The target was a VOC family protein from Leclercia.

Target sequence: MKKTDCHGCAFRIESQTVPQAHVSLGGVRAGESSFLKENKMMAVTTGVQHIGLAVSKLEESAAFFTRILGWEEVKRREDYPAIFVRDNALTITLWKTQTDDPVEFNRKTNVGLHHLALRVENKADLFQLLEVLKANQIEIEFEPTVIREGPSMHMMCYDPSGIRIEFYYPGQG

Starting minibinder sequence: SDALVAEAVAAVLRLAVADASDEPWGYRVPPDDEDGDDEDPDRPRLIVIAYRDGGGYYASIAAWSRSEGRWRWRRVRLPPPQ

This is the structural model for those sequences.
């Protein structure tokens, strides 16, 4: 192999700033019920068990989660068909639309999902995700952008079926 | 390989340390011409992103696994620069 082959290429990444947002506050988890603290449950539900999504491109949408995001396929149904994917906390169940001409995802006209937000715990991982998504030709709506005055940042893309996916860095650090 | 990752992390860390900005730096390793994977001939083998946050340096590492057909994700906290 020629020595002129590039081992790697450095590039600069610039953050974007959004001047306004209606920022929804994340839930505050009550402290441990160990020695000095008591917590009080304010809601009867304790979290999301799973989210079901209707998808027009089943295999491609599953690959978005598994091959790009590093999730695992945990179940497959041949009859619907459906594919279930999971990270360490959340299960998403992907269900193939039952027509060859499905109604497209449209957050402005269709009652239902406006977007799905997935947490990214480190700022570096958010920017890395942008690069991996680009390398896999995923449609990016907007690149990592600071929310209000920070430190929170987010970005927005679409899965292969057109579902709107947000990646959210809360800025704890 | 581990050596490739270590080289990439070192390269991007040097750039991030030298830059007065808090913006992240990336380092991308292109596909090897000798690779047998033709699914995407332009797919990088490795992408490393380094960033300074709260006085610490962090690196996100994404490596394409040909044998598994997927990206493998790692994160490391980097030691303070000298």
């Amino acid at each position: 192999m020629k020595k002129t082959d590039c081992h790697g290429c450095a590039f600069r990444i610039e953050s974007q700033t959004v001047p306004q947002a209606h920022v929804s506050l994340g839930g505050v988890r009550a402290g441990e019920s160990s020695f000095l603290k008591e917590n009080k449950m304010m809601a009867v539900t304790t979290g999301v068990q799973h989210i079901g999504l209707a998808v027009s491109k089943l295999e491609e949408s599953a690959a978005f989660f598994t091959r790009i995001l590093g999730w695992e396929e945990v179940k497959r149904r041949e009859d619907y068909p459906a594919i279930f994917v999971r990270d360490n906390a959340l299960t998403i169940t992907l269900w193939k639309t039952q027509t060859d001409d499905p109604v497209e995802f449209n957050r402005k006209t269709n009652v239902g999902l406006h977007h799905l937000a997935l947490r990214v715990e480190n700022k570096a991982d958010l920017f890395q995700l942008l690069e991996v998504l680009k390398a896999n030709q995923i449609e990016i709506e907007f690149e990592p952008t600071v929310i209000r005055e920070g430190p929170s940042m987010h970005m927005m893309c679409y899965d292969p079926s057109g579902i709107r996916i947000e990646f959210y860095y809360p800025g704890q650090g | 390989s581990d050596a490739l990752v270590a080289e990439a992390v070192a390269a991007v860390l040097r750039l991030a340390v030298a830059d007065a900005s808090d913006e992240p730096w990336g380092y991308r390793v292109p596909p090897d011409d000798e690779d047998g994977d033709d699914e995407d001939p332009d797919r990088p083998r490795l992408i490393v992103i380094a960033y300074r946050d709260g006085g610490g340096y962090y690196a996100s590492i994404a490596a394409w696994s040909r044998s598994e057909g997927r990206w493998r994700w790692r994160r490391v906290r980097l030691p303070p620069p000298q």

All structures and outcomes described here came from computational prediction, and none was measured in an experiment.

## Variant 1: Ile49Leu

Ile49Leu left predicted binding about the same, and the parent was kept. On the binder's second strand, isoleucine had packed against the target's Gln128, whereas leucine also reached Ile13 and Phe127. Elsewhere, the binder's Ser60 lost its hydrogen bond to the target's Asp125, which may have offset the wider packing.

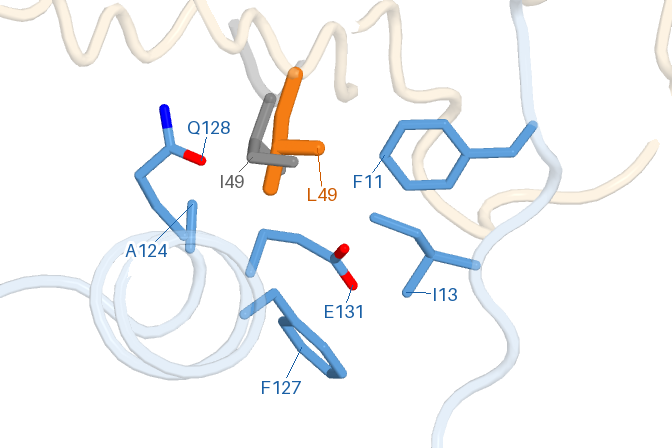
Ile49Leu near the target's Ile13, Phe127 and Gln128, with the old side chain in gray, the new one in orange and target residues in blue. Here and below, any dashes link polar atoms that lie close in one sampled model; the discussion ignores those that don't recur across predictions.

## Variant 2: Tyr27Phe

Tyr27Phe was predicted to weaken binding and was discarded. This tyrosine, on the binder's first strand, had made no steady contact with the target, and without its hydroxyl the complex could not be modelled with confidence. The contacts did not explain the loss.

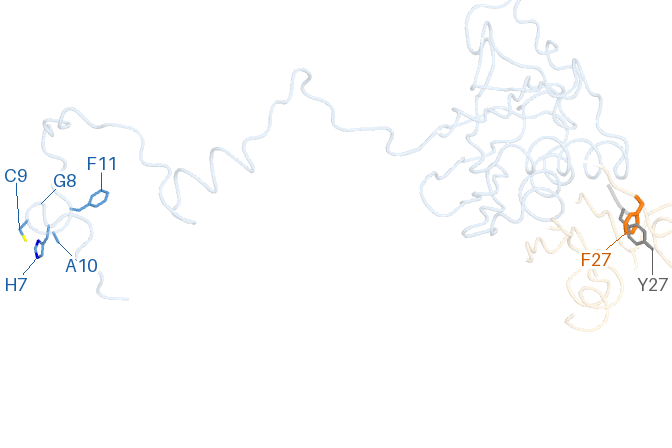
Tyr27Phe beside the target's His7 to Phe11.

## Variant 3: Trp73Arg

Trp73Arg gave a better predicted binder, which became the parent. On the fourth strand, tryptophan had hydrogen-bonded to the backbone of the target's Ile68 and packed against Gln128, Leu129 and Val132. Arginine kept the Ile68 bond and the Gln128 packing, and exchanged the hydrophobic contacts for a hydrogen bond to Gln128.

That glutamine also stopped bonding to the backbone of the binder's Ile47 and Ser60 and engaged the Ser60 side chain instead. A long, flexible donor seemed to suit this polar site better than a bulky ring.

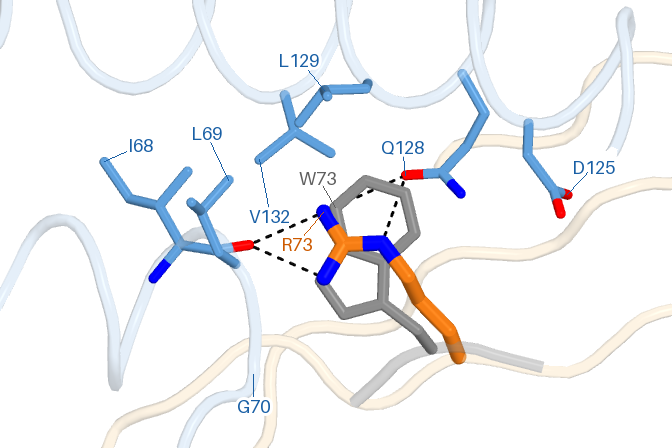
Trp73Arg among the target's Ile68, Gln128, Leu129 and Val132.

## Variant 4: Tyr51Leu

Tyr51Leu was predicted to boost binding greatly and was carried forward. Tyrosine at this second-strand position had touched only the target's Ala124, while leucine packed against both Lys123 and Ala124. The binder's Tyr58 also gained packing with the target's Asn122 and Ala124 and a hydrogen bond to Asn122, as the binder's Arg75 lost touch with that asparagine. The smaller side chain probably let the sheet settle against the start of this target helix.

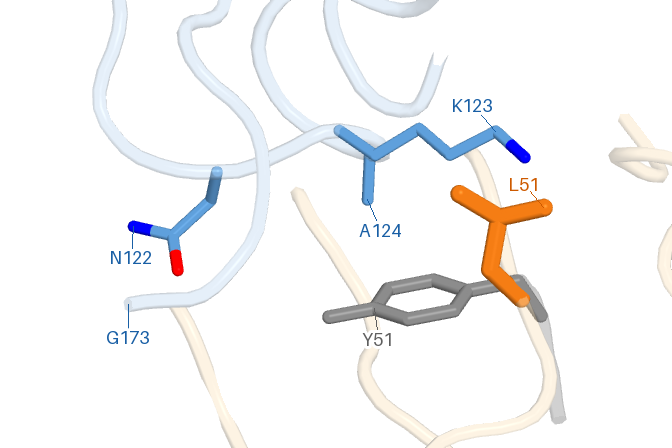
Tyr51Leu next to the target's Asn122, Lys123 and Ala124.

## Variant 5: Ala62Ser

Ala62Ser produced a much poorer predicted binder and was rejected. Alanine, on the third strand, had packed against the target's Gln128, and serine added a hydrogen bond to it. However, Gln128 lost its bonds to the side chains of the binder's Ser60 and Arg73 and returned to the backbone of Ile47 and Ser60. The new hydroxyl apparently competed for the glutamine and undid a more favorable arrangement.

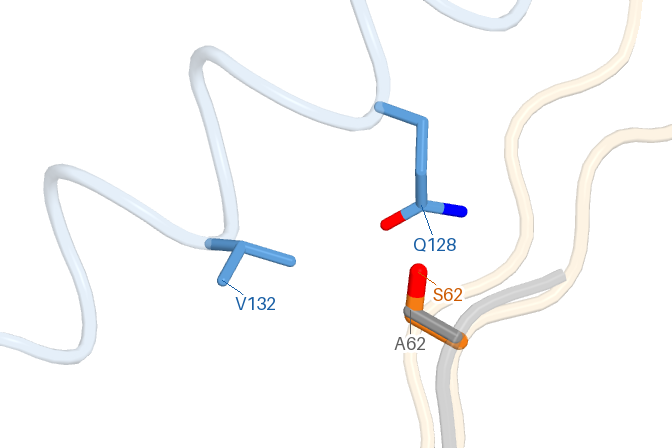
Ala62Ser by the target's Gln128 and Val132, with the old binder laid onto the new pose.

## Variant 6: Pro44Leu

Predicted binding was sharply weakened by Pro44Leu, so the parent stood. Proline on the second strand had rested against the target's Ala135, but leucine found no steady partner. The salt bridge from the binder's Glu39 to the target's Arg67 also disappeared, as did packing between the binder's Ile49 and the target's Ala124. Proline's rigid ring may have held the strand and the preceding loop in position.

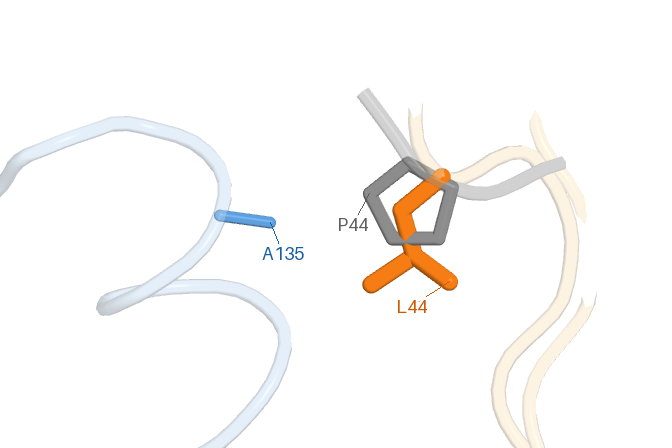
Pro44Leu opposite the target's Ala135.

## Variant 7: Trp71Phe

Trp71Phe was predicted to diminish binding severely and was not kept. Like tryptophan, phenylalanine on the fourth strand made a backbone hydrogen bond with the target's Arg67 and packed against Val132. Only the backbone bond from the binder's Gly69 to Arg67 was lost. The contacts explained little of so large a drop, although the larger indole may have filled the space beside Val132 more completely.

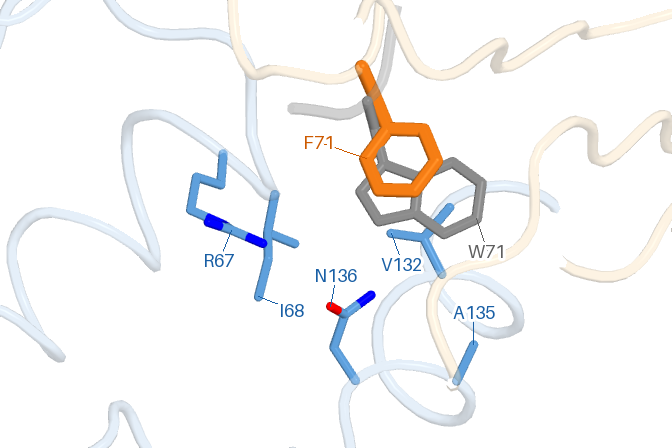
Trp71Phe amid the target's Arg67, Ile68, Val132, Ala135 and Asn136.

## Variant 8: Ile49Ser

Ile49Ser made a far poorer predicted binder and was set aside. In this parent, isoleucine packed against the target's Ala124, Phe127 and Gln128; with serine, no reliable binding arrangement emerged. A small polar side chain presumably left this hydrophobic patch unfilled, whereas the similarly sized leucine had been tolerated earlier.

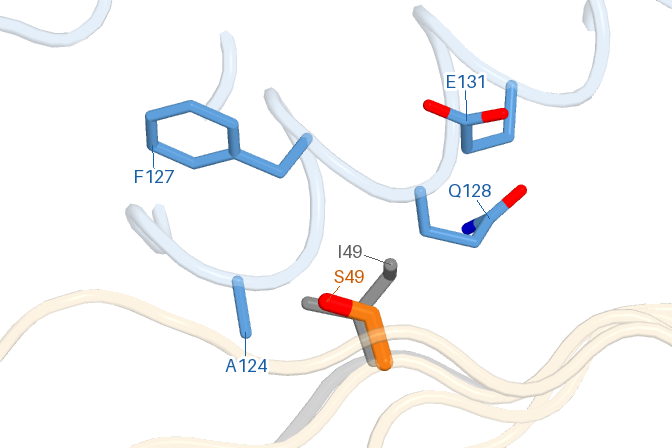
Ile49Ser near the target's Ala124, Phe127, Gln128 and Glu131, with the variant laid onto the earlier design's pose.

## Variant 9: Arg70Lys

With Arg70Lys, predicted binding scarcely changed, and the parent remained. The fourth-strand arginine had packed against the target's Arg67 and Gly70, hydrogen-bonded to the backbone of the target's Gly70 and Trp71, and formed a salt bridge with its Glu72. Lysine retained only the Arg67 packing. The polar contacts therefore seemed to add little, perhaps because water could replace them.

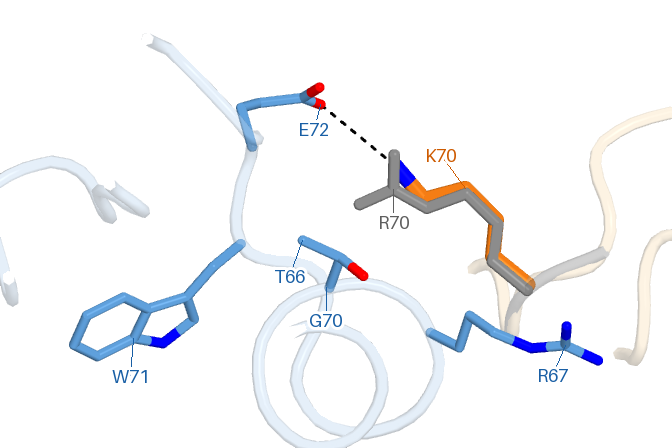
Arg70Lys alongside the target's Arg67, Gly70, Trp71 and Glu72, with the old binder laid onto the new pose.

## Variant 10: Arg75His

Arg75His was predicted to strengthen binding, and this variant became the parent. Arginine on the fourth strand had packed against the target's Asp125 and formed a salt bridge with it, while histidine made no lasting contact. The contacts alone did not account for the gain. Possibly, holding a long, charged side chain there had cost more than the salt bridge returned.

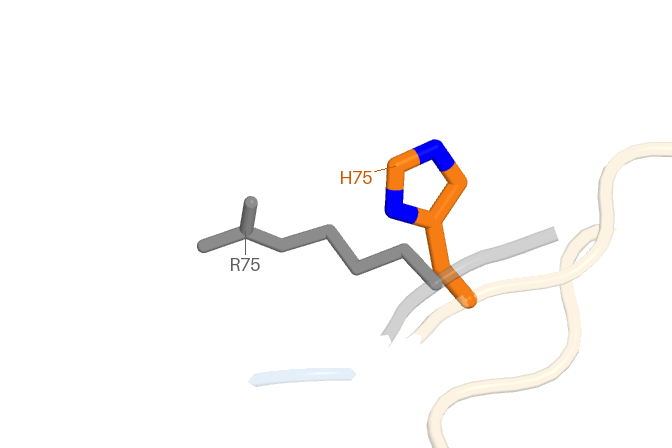
Arg75His, with the old binder laid onto the new pose and no target residue close enough to be drawn.

## Variant 11: Glu39Ile

Glu39Ile was predicted to weaken binding greatly and was dropped. Glutamate in this binder loop had formed a salt bridge with the target's Arg67, which isoleucine could not replace. The binder's Arg43 no longer lay near Arg67, but the easing of that repulsion evidently did not compensate, and the binder's Tyr58 lost its hydrogen bond and packing with the target's Asp125. The acidic residue may have helped to orient the whole binder.

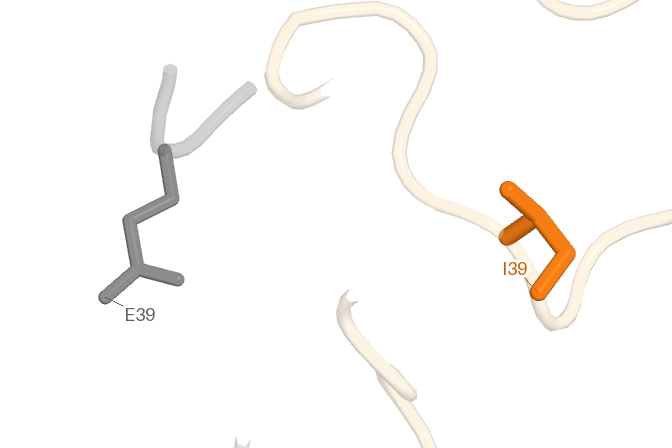
Glu39Ile, with the old binder laid onto the new pose and no target residue near enough to appear.

## Variant 12: Ile49Phe

Ile49Phe yielded a poorer predicted binder, leaving the parent in place. Phenylalanine kept isoleucine's contacts with the target's Phe127 and Gln128 but touched Glu131 instead of Ala124. The binder shifted on the target, and its Ile47 came to pack against Gln128. Together with the leucine and serine variants, this suggested a site fitted to a medium-sized aliphatic side chain.

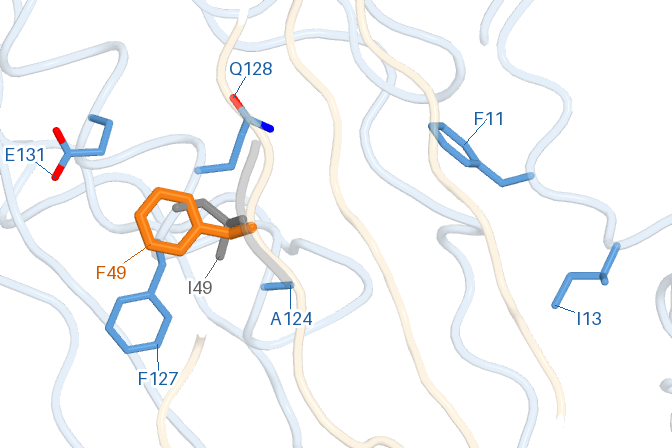
Ile49Phe among the target's Ala124, Phe127, Gln128 and Glu131.

## Variant 13: Arg70Met

Arg70Met had no appreciable effect on predicted binding and was not adopted. Methionine gave up arginine's backbone hydrogen bonds to the target and its salt bridge with Glu72, but packed against the target's Arg67 and Gly70. The binder's Trp64 also gained contact with Arg67. Since lysine had been tolerated too, a long side chain lying against Arg67 appeared sufficient, with or without a charge.

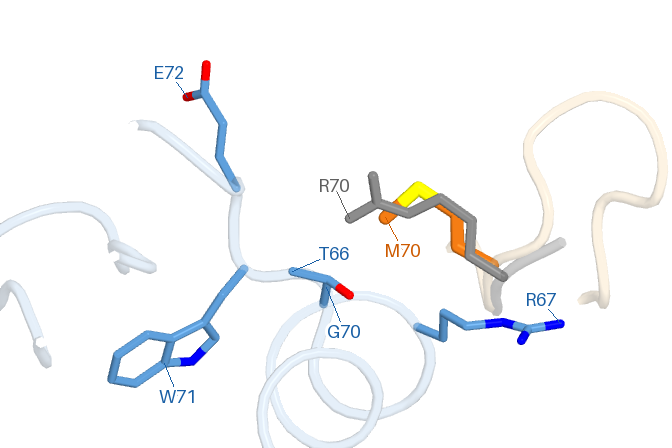
Arg70Met by the target's Arg67, Gly70, Trp71 and Glu72.

## Variant 14: Arg73Lys

Arg73Lys was predicted to diminish binding, and arginine was retained. Both residues hydrogen-bonded to the target's Ile68 backbone and Gln128 and packed against Gln128, so the contacts did not distinguish them. With tryptophan also having done worse, the preference seemed specific to arginine, whose broad guanidinium group may bridge these partners with better geometry than a single amine.

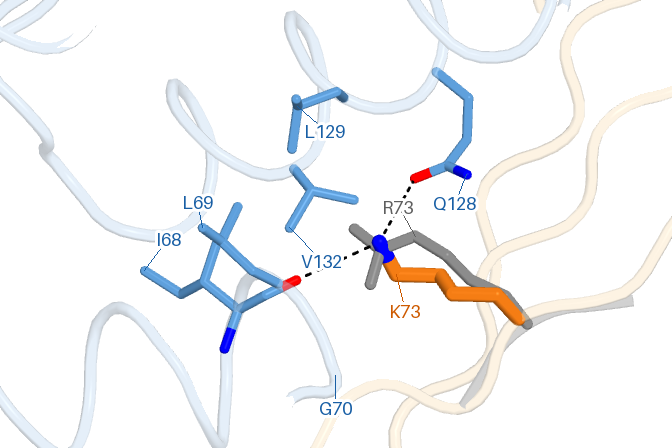
Arg73Lys near the target's Ile68 and Gln128.

## Variant 15: Pro44Glu

The Pro44Glu variant was a poorer predicted binder and was passed over. Glutamate packed against the target's Ala135 as proline had, so no lost contact explained the decline. Because both a hydrophobic and an acidic replacement had fared worse, proline's constraint on the backbone was the likeliest advantage.

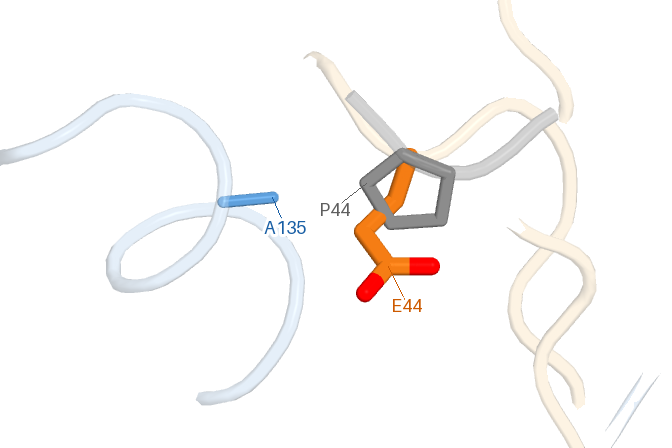
Pro44Glu facing the target's Ala135.

## Variant 16: Gly26Trp

Gly26Trp was predicted to weaken binding substantially and was rejected. Glycine on the first strand made a backbone hydrogen bond with the target's Phe11. Tryptophan preserved it and added packing against Phe11, Ile13 and Glu131. The added contacts did not reveal the cause of the loss, but the ring may have crowded the strand pairing, or the backbone may have needed glycine's flexibility.

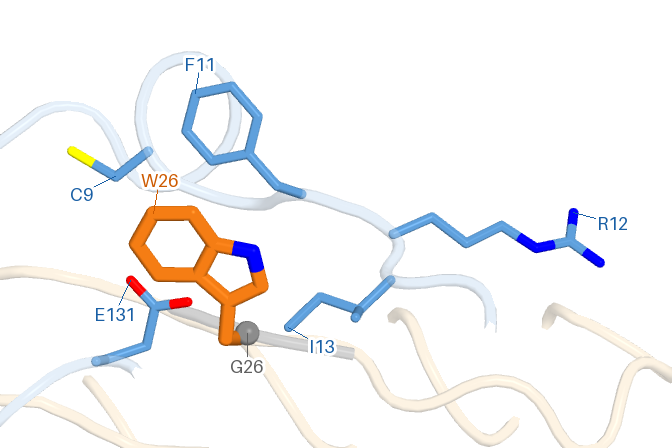
Gly26Trp against the target's Phe11, Ile13 and Glu131.

## Variant 17: Tyr27Phe

Tested on the current parent, Tyr27Phe left predicted binding essentially unchanged and was not kept. Tyrosine now hydrogen-bonded to the backbone of the target's Gly8 and packed against Gly8, Cys9 and Ala10, whereas phenylalanine held no steady contact. Those interactions seemed dispensable here. The same mutation had lowered predicted binding in the starting design, so its effect depended on the surrounding sequence.

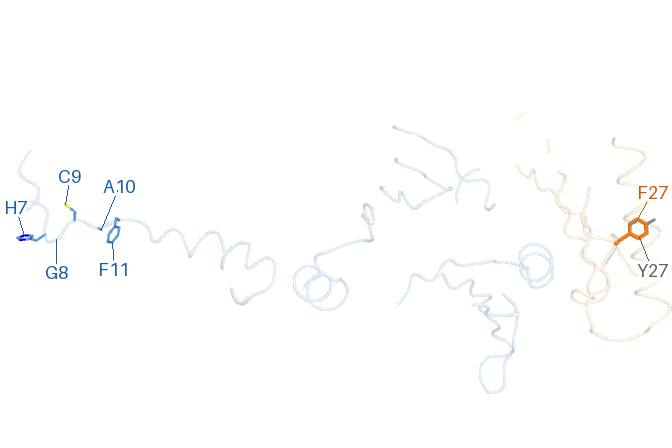
Tyr27Phe in the later parent, beside the target's Gly8, Cys9 and Ala10.

## The final design

The best design carried Tyr51Leu + Trp73Arg + Arg75His. It was a far better predicted binder than the starting design, and its interface was modelled with confidence.

Final sequence: SDALVAEAVAAVLRLAVADASDEPWGYRVPPDDEDGDDEDPDRPRLIVIALRDGGGYYASIAAWSRSEGRWRRRHVRLPPPQ

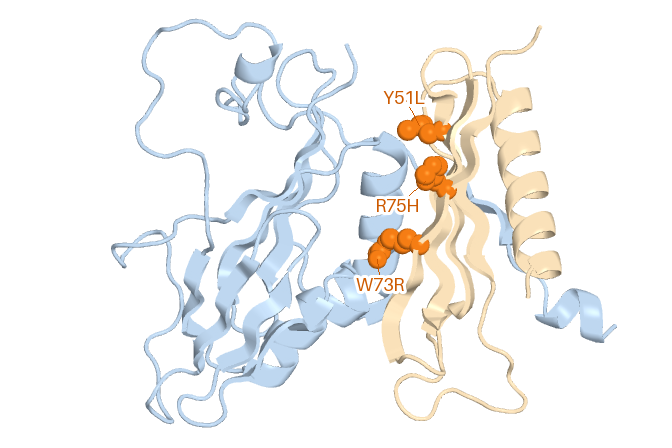
The whole final complex, with the target in pale blue, the binder in pale orange and the side chains that differ from the start as orange spheres.

## What the predictions favored

The predictions favored a binder sheet laid against the target's helix from Lys123 to Asn136. A medium-sized aliphatic residue suited binder position 49, against the target's Ala124, Phe127 and Gln128, and leucine was much preferred to tyrosine at position 51, against Lys123 and Ala124. The target's Gln128 was best served by hydrogen bonds from the binder's Ser60 and Arg73, with a nonpolar alanine at 62.

Around this core, the preferred binder kept Pro44 against the target's Ala135, Trp71 against Val132 and the acidic Glu39 opposite Arg67. Its first strand paired with the target's Cys9 and Phe11, with glycine favored over tryptophan at 26. Binder position 70 accepted several long side chains, and position 75 did better with histidine than with a salt-bridging arginine.

The changes to avoid were a small polar or aromatic residue at binder position 49, a competing hydroxyl at 62, lysine at 73, a smaller ring at 71, bulk at 26 and the loss of Pro44 or Glu39. Adding contacts did not in itself improve predicted binding.